# An antibody Fv against an ArnR1-like winged helix-turn-helix protein

The target was an ArnR1-like winged helix-turn-helix domain-containing protein from the TACK group.

Target sequence: MSAVVDETHAVARKILARLSVEPLHVRDVWKLAVQDSCGVRKAVTVFYWLRDQGFIRKTCQDYCAPYELTEKGRHFYIALN

Starting heavy chain (HC) and light chain (LC), each numbered sequentially: VH: QVQLQESGPGLVAPSQSLSITCTVSGFSLTSLGVNWVRQPPGKGLEWLGMILEEGTTNYNSALKSRLSISKDNSKSQVFLKMNSLHTDDTARYYCARDFARIMDYWGQGTTLTVSS VL: DIVLTQSPASLSASVGETVTITCRASGNIKKSLAWYQQKQGKSPQLLVYYASLLEDGVPSRFSGSGSGTQYSLKINSLQPDDFGSYYCQHSYSNAFTFGGGTKLEIK

Computed backbone of the complex, before any changes:
Amino acid sequence: MSAVVDETHAVARKILARLSVEPLHVRDVWKLAVQDSCGVRKAVTVFYWLRDQGFIRKTCQDYCAPYELTEKGRHFYIALN
Amino acid sequence: QVQLQESGPGLVAPSQSLSITCTVSGFSLTSLGVNWVRQPPGKGLEWLGMILEEGTTNYNSALKSRLSISKDNSKSQVFLKMNSLHTDDTARYYCARDFARIMDYWGQGTTLTVSS
Amino acid sequence: DIVLTQSPASLSASVGETVTITCRASGNIKKSLAWYQQKQGKSPQLLVYYASLLEDGVPSRFSGSGSGTQYSLKINSLQPDDFGSYYCQHSYSNAFTFGGGTKLEIK
């Protein structure tokens, strides 16, 4: 597995772990990246990748709405360990 | 290589309508939204509105009745329409990419003059 | 609607000086604040987001700080390239709002 895929999955695991506890706003991703010392732009990029893959979705049609895990996202998180 | 470029009519008479096109490259309009911002000569920035990746729009409440934002994802174009123009609408109009609630890439802007 | 009050409206300073620009929000915006620089005749450019995080390529002499309703942009050791206008902007709600701007001029 390439180093890029490993790093993406590591960042994804951190985001999904927080989502397994509660929905996240985009600004929470900024905070999470700062707290875990990973690149903020990378964390946001992975967050949008998770959305585009259908692993997370907004809780409603509002720009400021938080995101939640989908059923597909929960299975992906389990697969990541 | 994210780029945004505005194109518009330059000069428009009062009471007419404005249509400005933002052409984007280096990202997909199905992935990220676009903001519209204007700046009257010698004045500050004023946010006009946005269109999100899934097509939802939000507008500046003071201008909402005159504004419409739409897009064509396949052409990588976002459209700003404004009706009932006044001379106060004279400004430089920018489009900017929305990335995590910030405007990280901006076009060069296009000047609209509203004059008889 | 949350209003941003930016001060000062204008500021004269010499190269090498340190300046601070402030932005006050009418309500708690939970660090959802960005700073933009606009040089004469140019488009705005992002400097700072989430109140204190520097955009890639921004010199470390720029720093943002604040929380709640009070935010600041500090520029250490001003360089000739730093003169221009600065705007704060919140993204806490569905509608974005800019501060009124600060024009930073060479003394």

All structures and effects described here came from computation, and none was measured in an experiment.

## Contacts with target Tyr48 and Tyr63

The first variant made four swaps in the starting template: HC leucine 32 to serine, HC aspartate 98 to glycine, LC tyrosine 49 to leucine and LC serine 93 to glutamate. It was strongly disfavored by the calculation. In the template, HC Leu32 rested against target Tyr48, HC Asp98 hydrogen-bonded to target Tyr63, and LC Tyr49 covered target Val40. Shrinking these side chains together may have removed too much support, but the variant could not be placed reliably, leaving the cause uncertain.

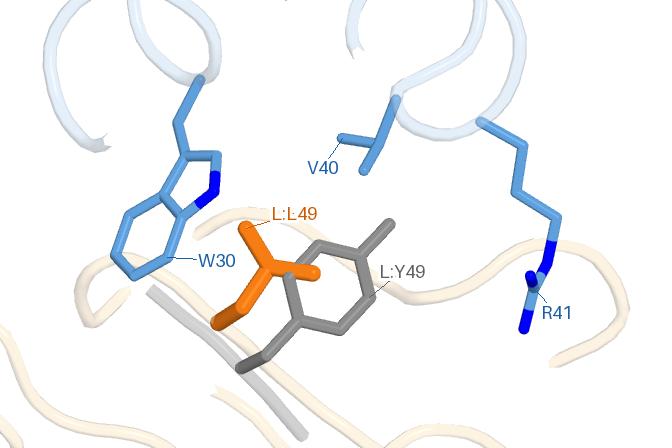
LC tyrosine 49 to leucine near target Trp30, Val40 and Arg41, with the old side chain gray, the new one orange and target residues blue. These views use one predicted model apiece and draw its polar contacts as dashes; only those that persist from model to model count as bonds in the text.

Combining HC leucine 32 to isoleucine, HC leucine 52 to phenylalanine, LC asparagine 94 to glutamate and LC phenylalanine 96 to tyrosine was predicted to destabilize the complex. LC Asn94 had hydrogen-bonded to target Asp62 and the backbone of target Cys64. Glutamate gave up those bonds and brought a negative charge close to Asp62, a plausible penalty. The new HC side chains kept their partners and LC Tyr96 hydrogen-bonded to target Tyr63, but HC Met50 and Asp98 lost contact with that ring.

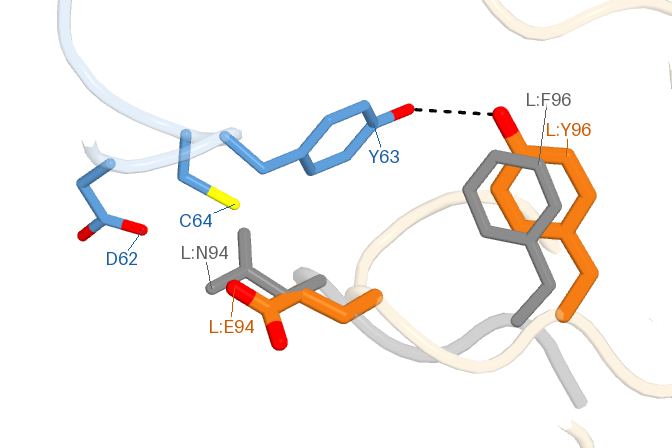
LC asparagine 94 to glutamate and phenylalanine 96 to tyrosine beside target Asp62, Tyr63 and Cys64.

## The HC loops against the target helices

Swapping HC phenylalanine 99 to tryptophan left the predicted stability essentially unchanged. Both rings, in CDR-H3, lay against target Arg41, Val44 and Tyr48. The site apparently had room for a larger aromatic but offered it no new partner, and the template stayed as it was.

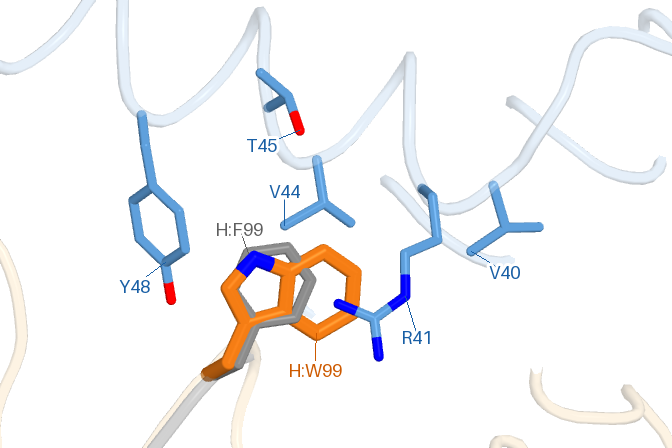
HC phenylalanine 99 to tryptophan among target Arg41, Val44 and Tyr48.

Next door, HC alanine 100 to isoleucine was disfavored by the calculation. Alanine touched target Trp30 and Val44 while its backbone hydrogen-bonded to target Tyr48. Isoleucine kept all this and extended its packing to target Val26 and Tyr48, yet LC Leu53 came away from target Val40. The extra bulk may have shifted the fit, so more contact at one position need not improve the whole interface.

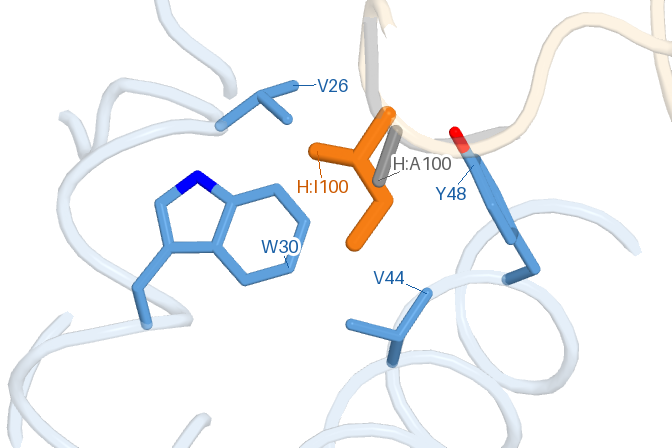
HC alanine 100 to isoleucine among target Val26, Trp30, Val44 and Tyr48.

HC glutamate 53 to glutamine, paired with LC phenylalanine 96 to leucine, was neither favored nor disfavored by the calculation. Glutamine still lay along target Arg51 but, being neutral, could not keep the salt bridge. Leucine took over the contact with target Tyr63. Either both swaps mattered little or their effects cancelled.

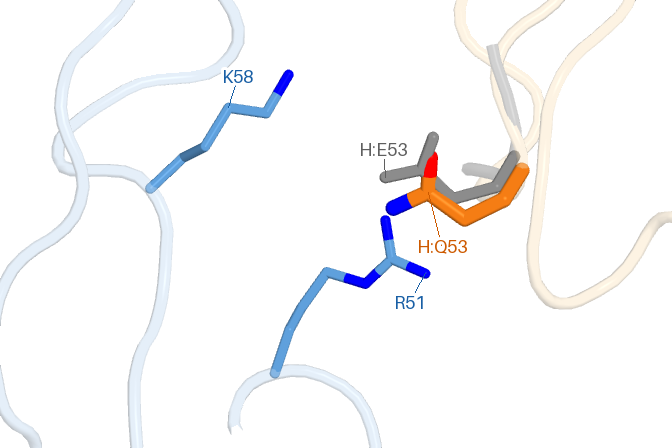
HC glutamate 53 to glutamine near target Arg51 and Lys58.

A variant carrying HC glutamate 53 to lysine, HC aspartate 98 to threonine, HC arginine 101 to aspartate and LC leucine 53 to tyrosine was predicted to destabilize the complex. HC Lys53 turned the attraction to target Arg51 into a meeting of positive charges, which probably contributed. HC Thr98 only grazed target Tyr63, although HC Asp101 now hydrogen-bonded to it. LC Tyr53 kept target Val34 but lost Val40.

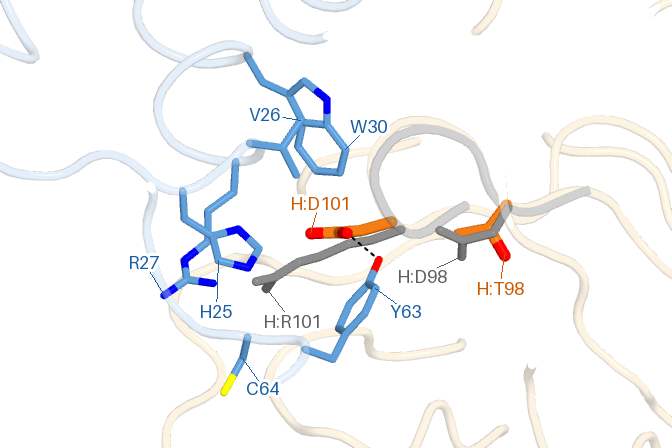
HC arginine 101 to aspartate and aspartate 98 to threonine near target Arg27, Trp30 and Tyr63.

## Around target Arg27 and Trp30

The calculation favored the next set: HC phenylalanine 99 to tryptophan, HC arginine 101 to glutamate, LC lysine 30 to glutamate and LC serine 91 to glycine. HC Arg101 had leaned on target Tyr63, and LC Lys30 had just reached target Arg27. Both glutamates formed salt bridges with Arg27, and HC Glu101 added a backbone hydrogen bond to Tyr63. LC Gly91 made little contact itself, while nearby LC Asn94 engaged target Asp62 and Tyr63 more fully.

HC Trp99, neutral when tried alone, here touched target Arg41 and Val44 but not Tyr48. The charge reversals therefore seemed the likeliest source of the gain, though neither was isolated. This variant became the template.

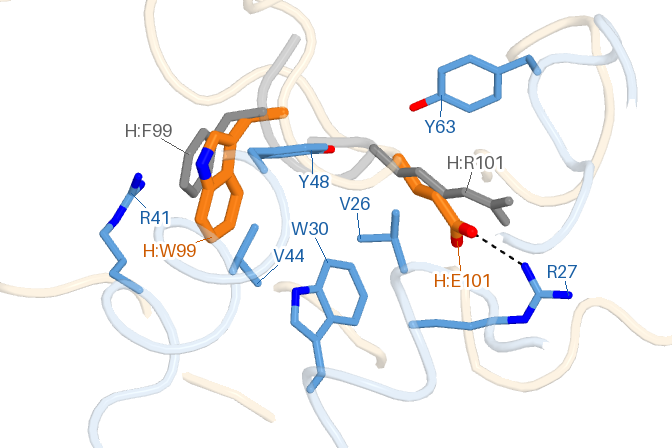
HC phenylalanine 99 to tryptophan and arginine 101 to glutamate near target Arg27, Arg41, Val44 and Tyr63.

On this template, HC glutamate 101 to methionine, HC aspartate 104 to asparagine, LC leucine 53 to proline and LC phenylalanine 96 to methionine were together disfavored by the calculation. Neutralizing the HC acids removed their salt bridges, from position 101 to target Arg27 and from 104 to target Arg41. LC Pro53 lost most of leucine's contact with target Val34 and Val40, while both methionines touched target Tyr63. Salt bridges appeared elsewhere, to target Lys31 and Lys58, but apparently did not compensate.

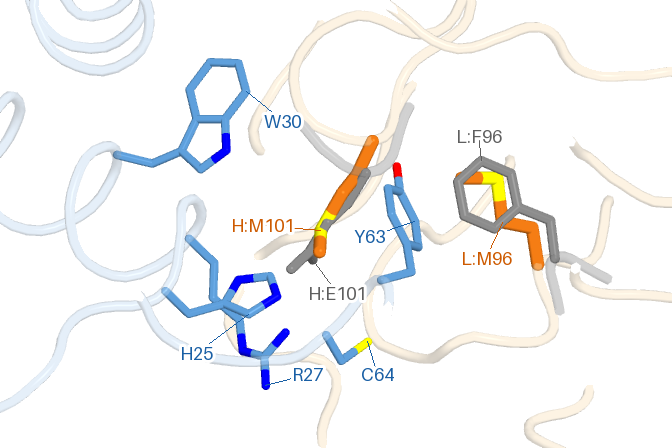
HC glutamate 101 to methionine and LC phenylalanine 96 to methionine near target Arg27, Tyr63 and Cys64.

HC leucine 52 to tyrosine, HC isoleucine 102 to alanine, LC tyrosine 50 to methionine and LC tyrosine 92 to leucine were predicted to destabilize the complex greatly. LC Tyr50 had spanned target Arg27, Trp30 and Lys31, whereas methionine reached only Val26 and Arg27. HC Ala102 lost isoleucine's light touch on Trp30, and HC Ala100 also left that ring. HC Tyr52 and LC Leu92 kept their partners, so uncovering target Trp30 was a reasonable suspect, although HC Met50 and Glu54 lost contacts too.

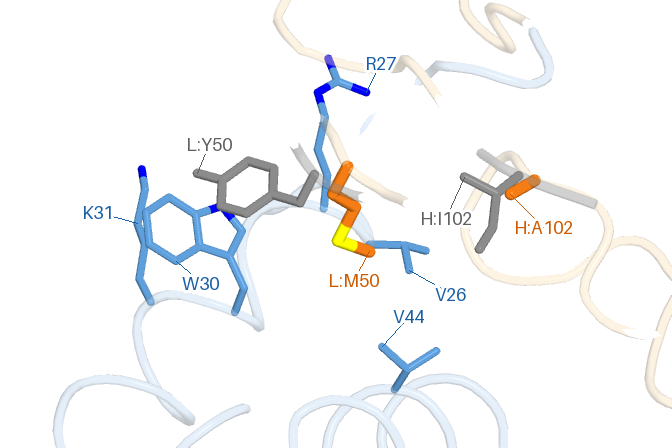
LC tyrosine 50 to methionine and HC isoleucine 102 to alanine around target Arg27, Trp30 and Lys31.

## The third loops of LC and HC

On its own, LC tyrosine 92 to serine was disfavored by the calculation. The tyrosine had lain against target Arg27, and serine merely brushed target Cys64. Packing between HC Glu101 and Arg27 also disappeared, as did contacts from LC Tyr49 and Asn94. A broad side chain here may have held the flexible arginine in place for its other partners.

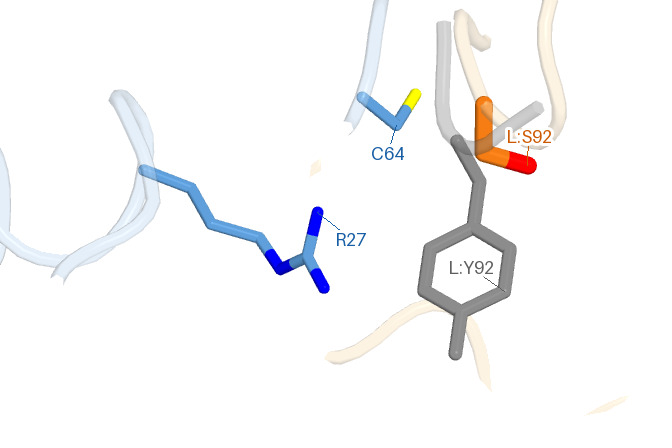
LC tyrosine 92 to serine near target Arg27 and Cys64.

Another single swap, LC asparagine 94 to leucine, was predicted to destabilize the complex. The asparagine amide had hydrogen-bonded to target Asp62 and the backbone of target Tyr63 and Cys64. Leucine is similar in size but has no polar side-chain atoms, and it made only faint contact with Asp62. Together with the earlier glutamate, this suggested that the target loop suited a neutral hydrogen-bonding partner.

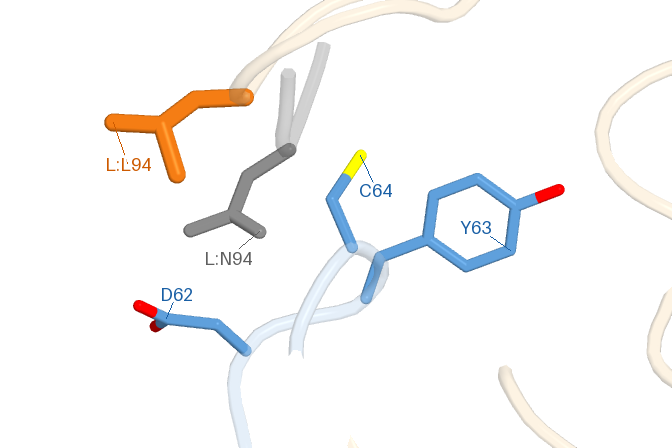
LC asparagine 94 to leucine beside target Asp62, Tyr63 and Cys64.

The calculation strongly disfavored a variant with HC alanine 100 to methionine, HC aspartate 104 to tryptophan, LC glutamate 55 to glutamine and LC tyrosine 92 to glutamine. It yielded no trustworthy binding arrangement, so only the old contacts offered clues. HC Asp104 and LC Glu55 had been the salt-bridge partners of target Arg41, and neither replacement was charged. The variant also put a long side chain where HC Ala100 met target Trp30 and removed the ring beside target Arg27.

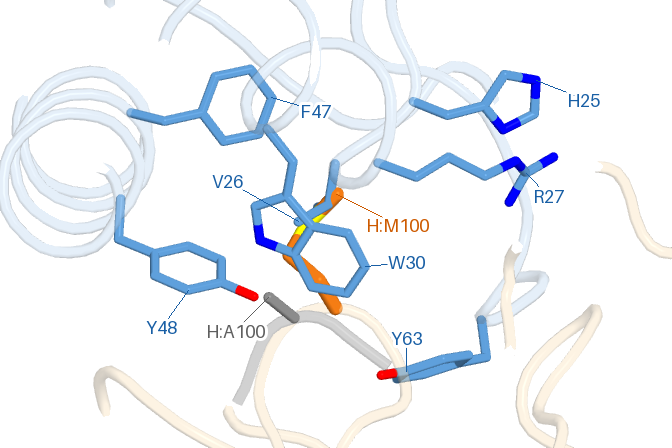
HC alanine 100 to methionine, overlaid on the template's pose, near target Val26, Trp30 and Tyr48.

LC phenylalanine 96 to leucine, now tried alone, was predicted to stabilize the complex. Both side chains touched target Tyr63, and HC Glu54 lost its salt bridge to target Lys58, so the contacts did not explain the gain. The earlier neutral pairing might have masked a benefit, but it had also used a different template. LC Leu96 was carried forward.

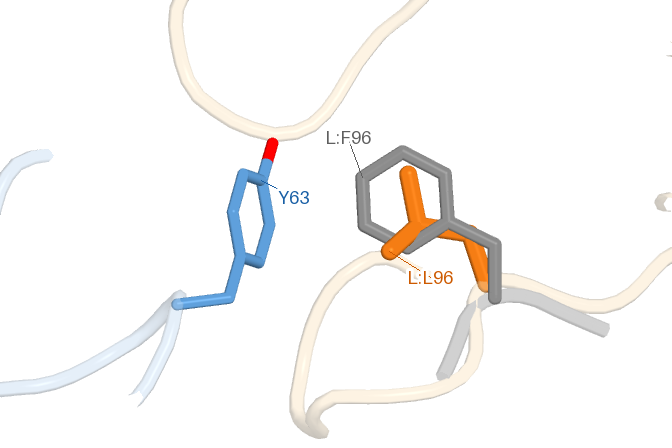
LC phenylalanine 96 to leucine against target Tyr63.

HC aspartate 98 to isoleucine with HC isoleucine 102 to valine was favored by the calculation. Isoleucine gave up aspartate's hydrogen bond to target Tyr63 and scarcely met the ring. Valine, although smaller than its predecessor, sat more firmly against target Trp30. The backbone hydrogen bond to Tyr63 moved from HC Glu101 to Ala100, suggesting that the loop had resettled. Neither swap could be credited separately, and both entered the template.

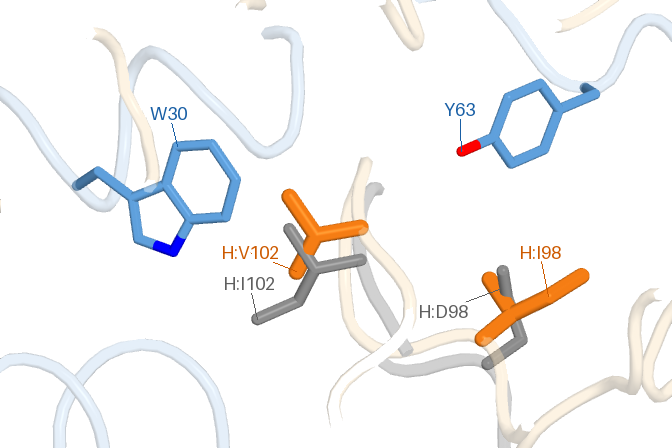
HC isoleucine 102 to valine and aspartate 98 to isoleucine near target Trp30 and Tyr63.

## The sites flanking target Arg41 and Arg27

HC threonine 56 to tyrosine, tryptophan 99 to tyrosine, alanine 100 to valine and aspartate 104 to tyrosine were jointly predicted to destabilize the complex. HC Tyr56 traded a hydrogen bond to target Gln61 for packing along that loop, and HC Val100 widened its contacts. However, HC Tyr99 touched target Val44 and Tyr48 without reaching Trp30 or Arg41, and HC Tyr104 lost the salt bridge to Arg41. LC Asp56 picked up that arginine, but LC Glu30 let go of target Arg27. Added packing seemingly could not offset these losses.

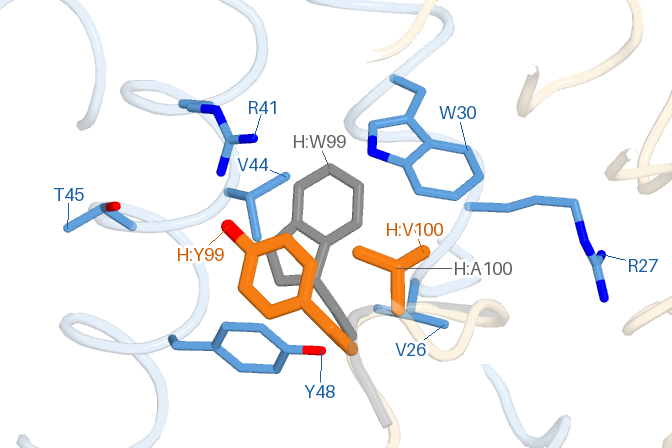
HC alanine 100 to valine and tryptophan 99 to tyrosine among target Trp30, Arg41, Val44 and Tyr48.

HC leucine 32 to methionine, LC glutamate 30 to proline, LC tyrosine 49 to leucine and LC glutamate 55 to lysine were heavily disfavored by the calculation. HC Met32 still met target Tyr48, while LC Leu49, in the framework, kept target Trp30 but lost Val40. The larger cost was probably electrostatic, since LC Pro30 could not pair with target Arg27 and LC Lys55 no longer engaged target Arg41.

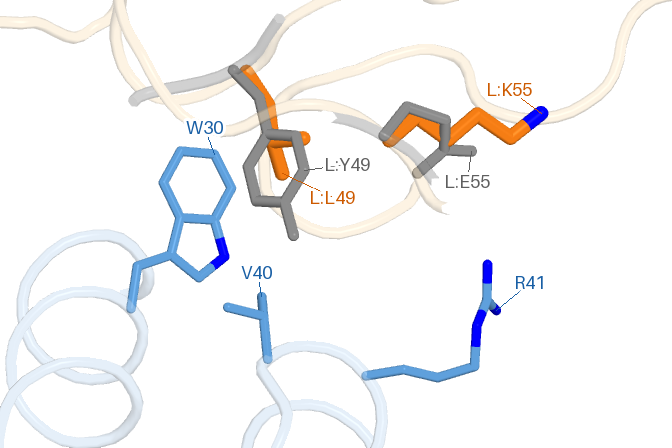
LC tyrosine 49 to leucine and glutamate 55 to lysine near target Trp30, Val40 and Arg41.

LC tyrosine 92 to phenylalanine made no appreciable difference to the predicted stability. Phenylalanine lay against target Arg27 just as tyrosine had. Set beside the serine result, this implied that the ring mattered and the hydroxyl did not. The template kept its tyrosine.

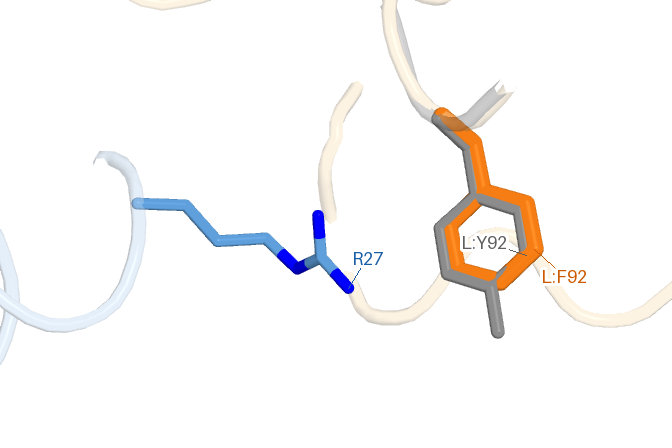
LC tyrosine 92 to phenylalanine against target Arg27.

## What this target wants from a binder

The best design was the template carrying HC Ile98, Trp99, Glu101 and Val102 with LC Glu30, Gly91 and Leu96. The calculation strongly favored it over the start, and its interface was modelled with confidence.

Final sequence: VH: QVQLQESGPGLVAPSQSLSITCTVSGFSLTSLGVNWVRQPPGKGLEWLGMILEEGTTNYNSALKSRLSISKDNSKSQVFLKMNSLHTDDTARYYCARIWAEVMDYWGQGTTLTVSS VL: DIVLTQSPASLSASVGETVTITCRASGNIEKSLAWYQQKQGKSPQLLVYYASLLEDGVPSRFSGSGSGTQYSLKINSLQPDDFGSYYCQHGYSNALTFGGGTKLEIK

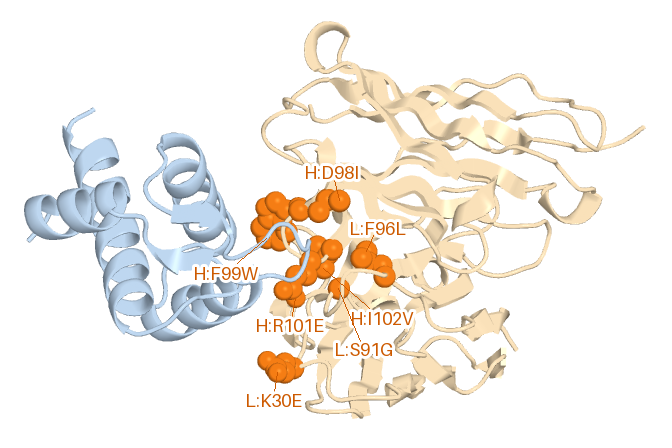
The final complex, with the target pale blue, the binder pale orange and side chains that differ from the start as orange spheres.

The predictions favored acidic partners for the target's arginines: HC Glu101 and LC Glu30 for Arg27, and HC Asp104 and LC Glu55 for Arg41. This evidence came from combined swaps, so individual contributions remained uncertain. HC Glu53 paired with target Arg51, although a variant with glutamine there was tolerated.

They also favored keeping target Trp30 covered by LC Tyr49 and Tyr50 and HC Trp99, Ala100 and Val102. An aromatic suited HC 99 and LC 92, alanine suited HC 100, and leucine suited LC 96 against target Tyr63. LC 94 did best as asparagine, hydrogen-bonding to the target loop from Asp62 to Cys64.

By these predictions, a designer should avoid enlarging HC Ala100, cutting LC 92 down to serine, making LC 94 hydrophobic or acidic, stripping the acids from target Arg27 and Arg41, or placing lysine beside the target's arginines.